Q: Which surface of the bacterial HTH-type transcriptional regulator CymR does this 83-residue minibinder cover?

The target sequence is: MLSITSKSPYALQALTELARSDGDAPVPIAELARRRAIPVQFLEQLFAILRRAGLLRSQRGVKGGYLFARLPREITVLEVVELLDGPFGRDAVGIFAEAAAAARAVLESTTIQDVVDREVRDAGVAMYYI

The starting binder is: MTLEERMNRLLAEIFEETNDSSVYDLHWAWKQSKTDPDGGLRRALRVIERLRAKYPGAAAKLDALQEVVERLVEENRQALAAQ

A: It covers a patch formed by two stretches of CymR: T5, S6, P9 and Y10 near the N-terminus, and R36, A37, P39 and F42 further along. The binder lays its second helix across both. All structures here are computed, and each effect on binding reflects a prediction model's assessment of the interface rather than a measurement.

Q: What does W28Y do in that second helix?

A: It is predicted to be beneficial, and this variant becomes the working design. Tyrosine rests against the target's S6, P9 and Y10 just as tryptophan does, while the backbone of binder D25 loses a hydrogen bond to S6. The smaller ring may fit more comfortably, but the contacts do not explain the gain.

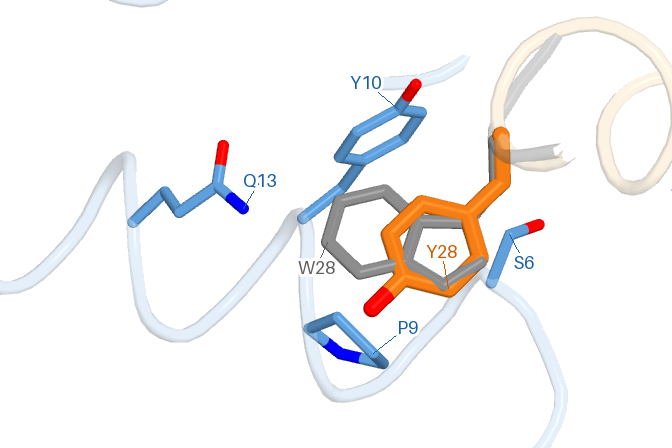
W28Y beside target S6, P9, Y10 and Q13, with the old side chain in gray, the new one in orange and target residues in blue. Only one of the repeated predictions is pictured each time, with dashes for its possible hydrogen bonds; only those that persist from model to model count as bonds in the text.

Q: And Y28I, at the same position?

A: Computed binding goes down sharply, so tyrosine stays. Its ring covers target S6, P9 and Y10, whereas with isoleucine the binder cannot be placed reliably. A short, branched side chain probably cannot stand in for a broad aromatic face.

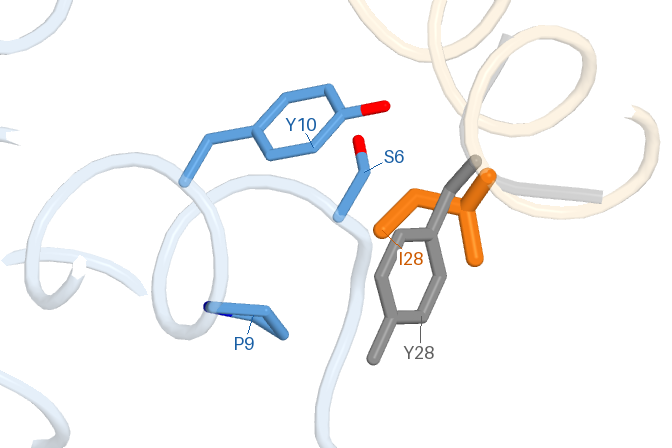
Y28I with target S6, P9 and Y10.

Q: How does L26V fare?

A: The modelled interface improves, and V26 joins the working design. Although the position lies in the second helix, neither leucine nor valine keeps a contact with CymR. Any effect is presumably indirect, perhaps through how the helix sits within the binder.

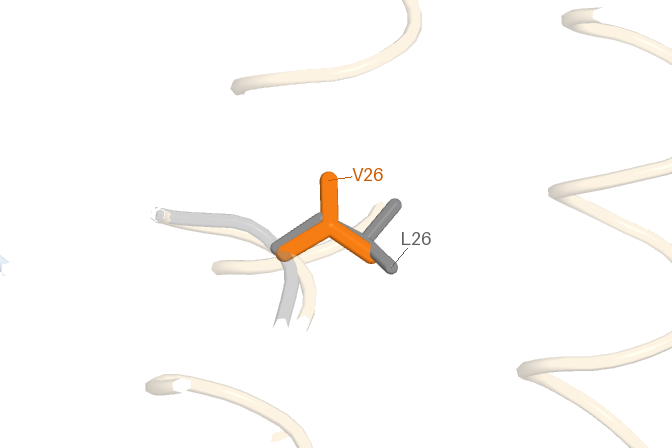
L26V, with no target residue near enough to draw.

Q: What about N19G, in the loop before that helix?

A: The mutation is predicted to be neutral, and N19 stays. Glycine allows a backbone more freedom, but neither residue engages the target consistently.

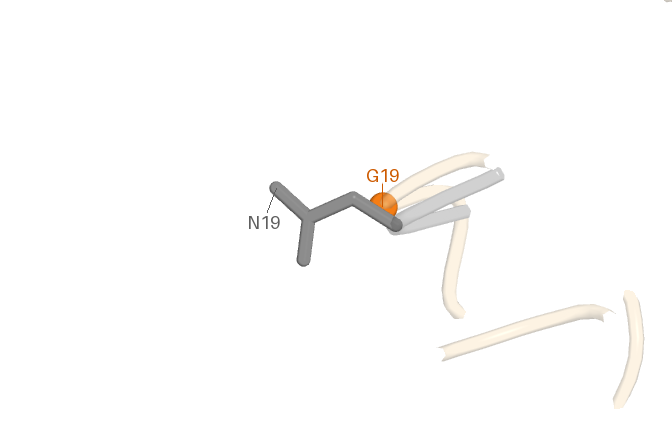
N19G, with no target residue within drawing range.

Q: What happens with K31R?

A: Computed binding is about the same, so lysine is kept. From the second helix, both residues lie against target Y10 and hydrogen-bond to the backbone of R36 and A37. Arginine adds a bond to target Q13, but packing on A37 is lost, as is a bond that the working design makes from its Y28 backbone to target Y10. These changes may offset one another.

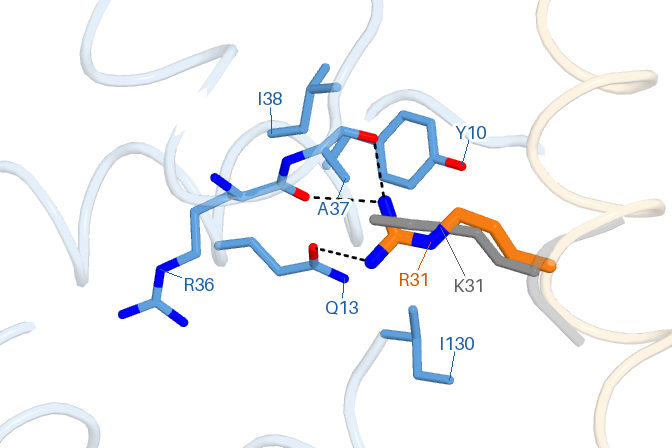
K31R among target Y10, Q13, R36, A37, I38 and I130.

Q: How is Y24Q judged?

A: It is strongly disfavored by the calculation and is dropped. Binder Y24, in the second helix, sits against target P39 and F42, and the glutamine variant has no dependable docking arrangement. Proline and phenylalanine offer nonpolar ring surfaces, which likely suit another ring better than a flexible amide.

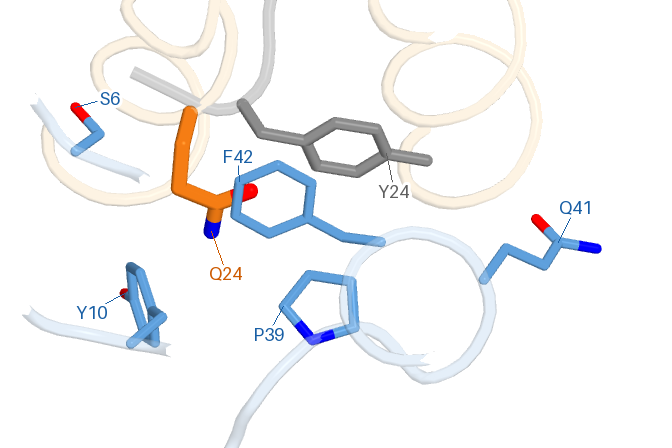
Y24Q with target S6, Y10, P39, Q41 and F42.

Q: Over in the first helix, what does E16S do?

A: The modelled interaction hardly changes, and E16 remains. Glutamate only grazes target Q41 and serine makes no lasting contact, so there seems to be little to lose.

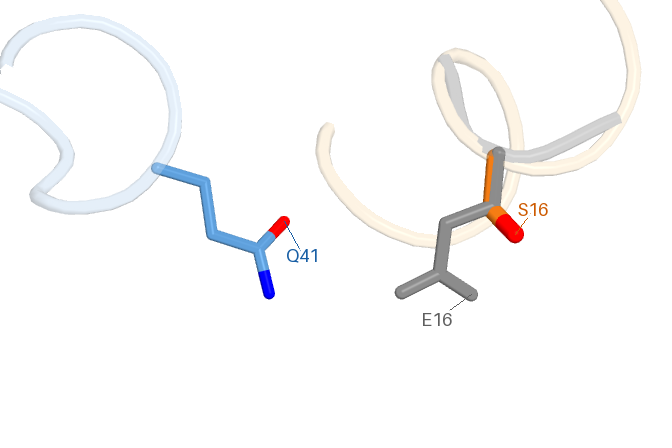
E16S near target Q41.

Q: And its neighbor, F15W?

A: This is predicted to be neutral and is not carried forward. Phenylalanine brushes target Q41 and Q45, while tryptophan settles against Q45. More aromatic surface apparently offers little beside these polar side chains.

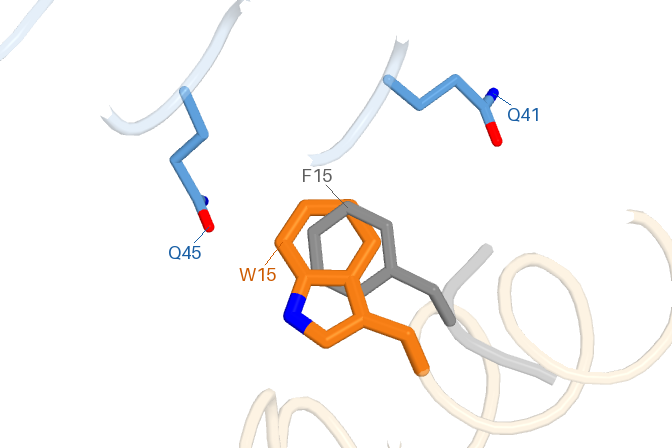
F15W beside target Q41 and Q45.

Q: What comes of S21W, early in the second helix?

A: Computed binding stays roughly level, so serine is retained. It makes only glancing contact here with target K7, F42 and Q45, whereas tryptophan presses on all three and reaches L46 and I49. A wider footprint does not guarantee a better prediction, and the contacts leave the reason open.

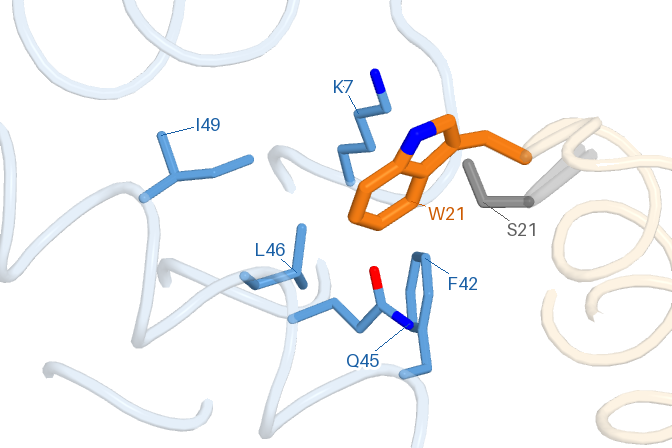
S21W with target K7, F42, Q45, L46 and I49.

Q: What is the call on Y24E?

A: The modelled interface deteriorates severely, and tyrosine stays. Without the ring against target P39 and F42, the binder's placement becomes uncertain. A charge is costly to bury, but uncharged glutamine also fares badly, which points to the missing tyrosine as the shared cause.

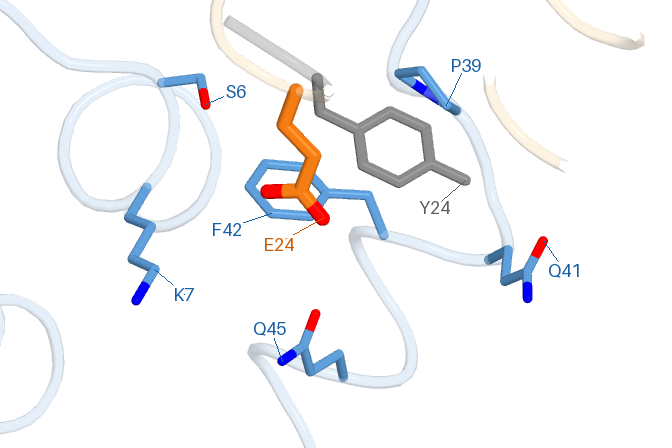
Y24E laid onto the earlier design's pose, with target S6, K7, P39, Q41, F42 and Q45.

Q: How does Y28Q compare with the working design?

A: The modelled interaction gets much weaker, so Y28 is kept. Glutamine preserves the contact with target S6 and the hydrogen bond from its own backbone to target Y10, but no longer packs against P9 or Y10. Taken with the isoleucine variant, this suggests that the site needs an aromatic ring spanning those residues.

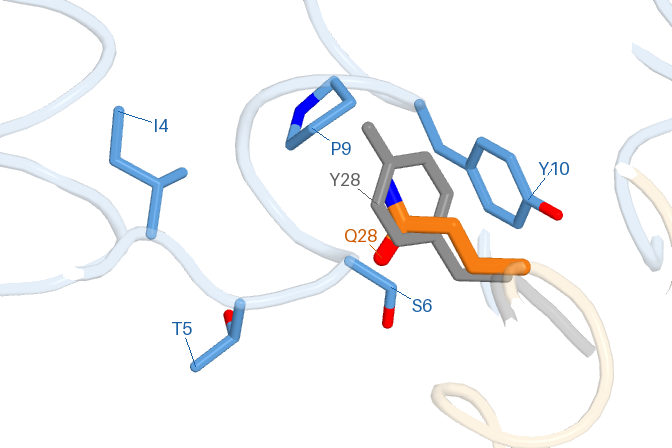
Y28Q with target I4, T5, S6, P9 and Y10.

Q: What about F15N?

A: Computed binding goes up, and N15 enters the working design. Phenylalanine's faint contacts with target Q41 and Q45 give way to a hydrogen bond with Q45. Amides can both donate and accept such bonds, so this edge of the site plausibly rewards a polar partner over the bulk of phenylalanine or tryptophan.

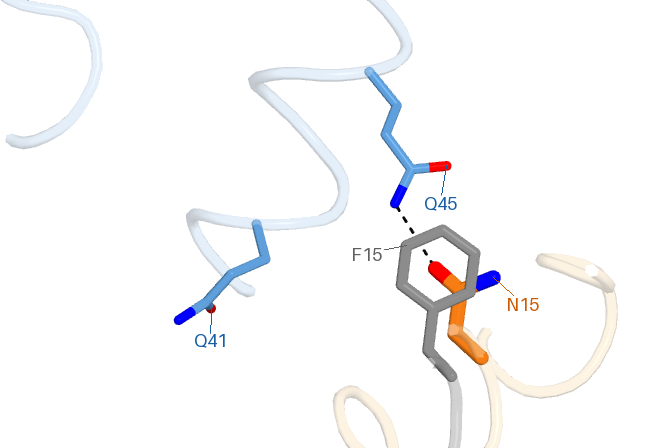
F15N beside target Q41 and Q45.

Q: What does Q66E do in the fourth helix?

A: The calculation is essentially indifferent, and Q66 stays. The mutation adds a negative charge at a position where neither residue has a stable contact with CymR.

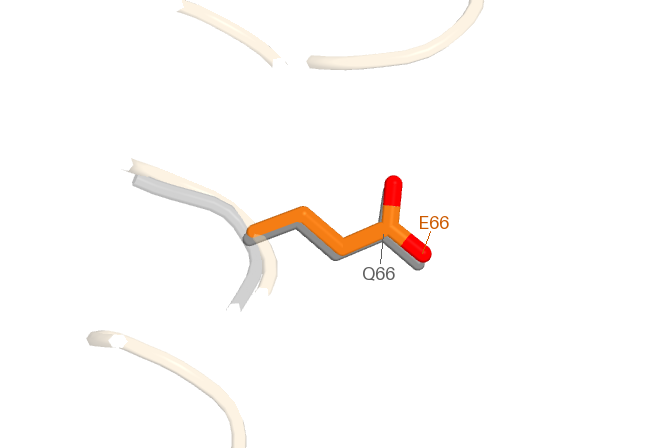
Q66E, with no target residue close enough to show.

Q: With N15 now in the binder, how does K31R fare?

A: It is again predicted to be neutral, and lysine remains. Arginine keeps the packing on target Y10 and the bonds to the backbone of R36 and A37, and adds one to Q13. Either long, positive side chain seems able to do the job, with no evident reward for the extra bond.

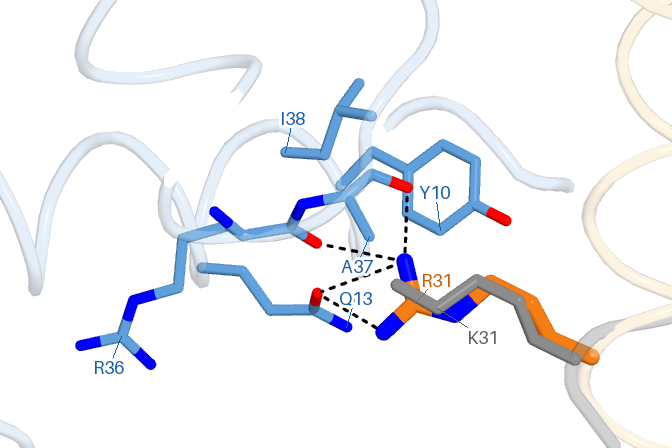
K31R with target Y10, Q13, R36, A37 and I38.

Q: And S21D?

A: Computed binding barely moves, so the working design keeps serine. Both residues lean on target F42, and aspartate also forms a salt bridge with K7. Ion pairs at a protein surface often gain little because water already solvates both charges well, which may be the case here.

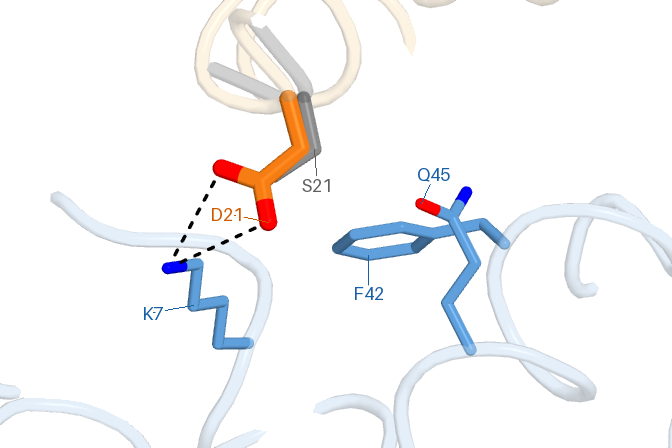
S21D near target K7, F42 and Q45.

Q: What happens with Y24R?

A: It is predicted to be highly deleterious and is set aside. Tyrosine's fit against target P39 and F42 is replaced by a complex too uncertain to read contacts from. Uncharged, negative and positive polar replacements all fare poorly, so the ring is probably what matters.

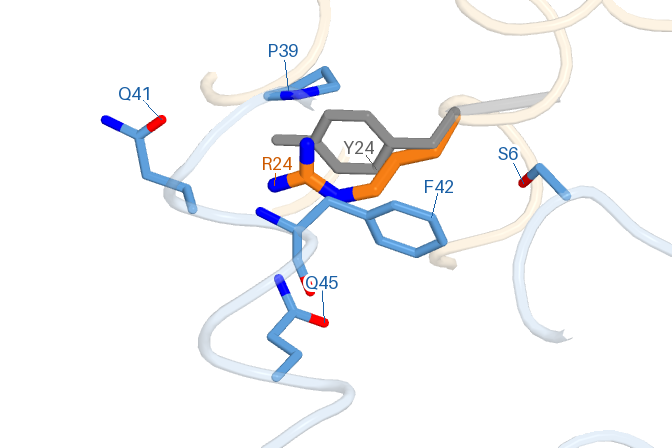
Y24R laid onto the earlier design's pose, with target S6, P39, Q41, F42 and Q45.

Q: How does K31L turn out?

A: The modelled interaction gets weaker, and K31 stays. Leucine still touches target Y10, but its side chain cannot hydrogen-bond to the backbone of R36 and A37. The bond from binder Y28's backbone to Y10 also disappears. Since one neutral arginine variant loses that bond too, the missing bonds to R36 and A37 are the likelier cause.

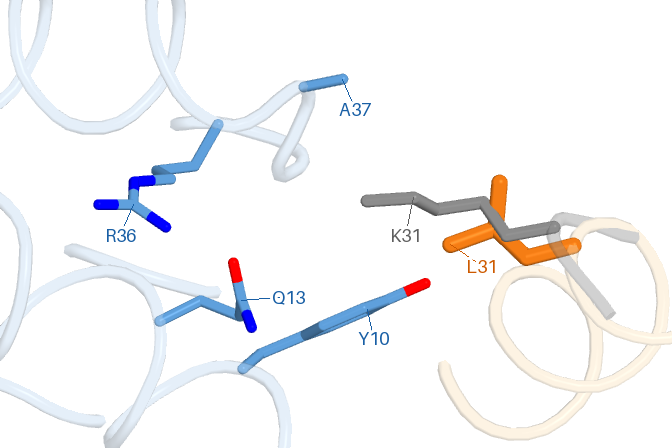
K31L with target Y10, Q13, R36 and A37.

Q: And D25L, in the second helix?

A: It is disfavored by the calculation, so aspartate is retained. Binder D25 hydrogen-bonds to both the backbone and the side chain of target S6. Leucine merely rests against that serine, and binder Y28 loses its own contact with it. This spot appears to need a hydrogen-bond acceptor, which leucine's side chain lacks.

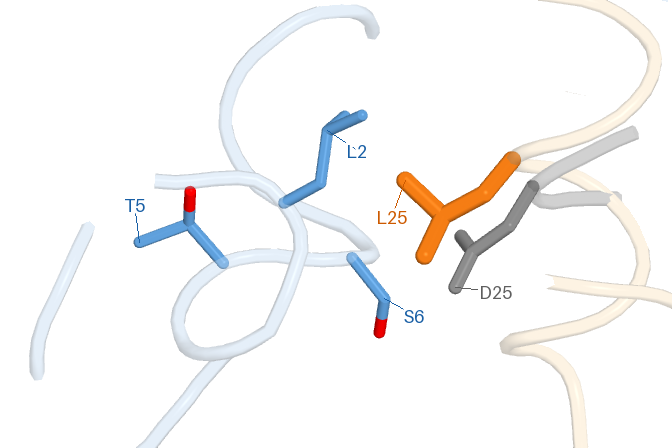
D25L with target L2, T5 and S6.

Q: Which design comes out best overall?

A: The one carrying W28Y+L26V+F15N. Its computed binding is far better than that of the start, and its interface is predicted with confidence.

Its sequence is: MTLEERMNRLLAEINEETNDSSVYDVHYAWKQSKTDPDGGLRRALRVIERLRAKYPGAAAKLDALQEVVERLVEENRQALAAQ

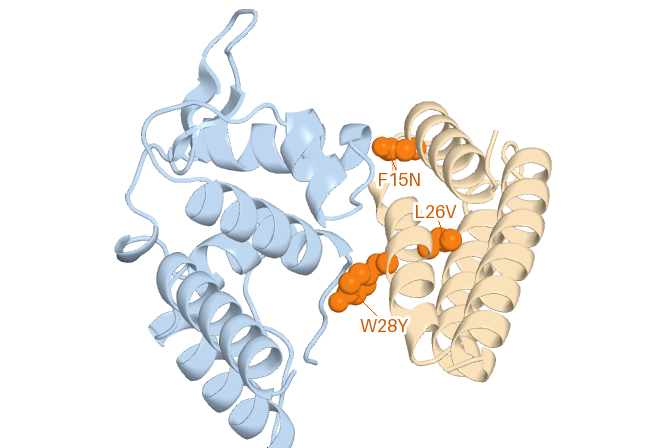
The whole final complex, with the target in pale blue, the binder in pale orange and the side chains that differ from the start as orange spheres.

Q: What, then, does this target want from a binder?

A: The predictions favor a helix presenting two aromatic rings: Y24 against target P39 and F42, and Y28 against target S6, P9 and Y10. At binder position 28, tyrosine is preferred to tryptophan.

Around the rings, they favor hydrogen-bonding side chains: an acceptor such as D25 for target S6, and lysine or arginine at binder position 31 for the backbone of target R36 and A37. At the edge, the binder's small amide N15 suits target Q45. Binder H27 also contacts target Y10 and P39, although no variant tests its importance. Valine is preferred to leucine at binder position 26 without a steady contact to explain it.

The calculations argue most strongly against giving up either aromatic ring, and also against replacing the hydrogen-bonding residues at binder positions 25 and 31 with leucine. Extra bulk or a salt bridge at binder position 21 is tolerated but brings no predicted gain.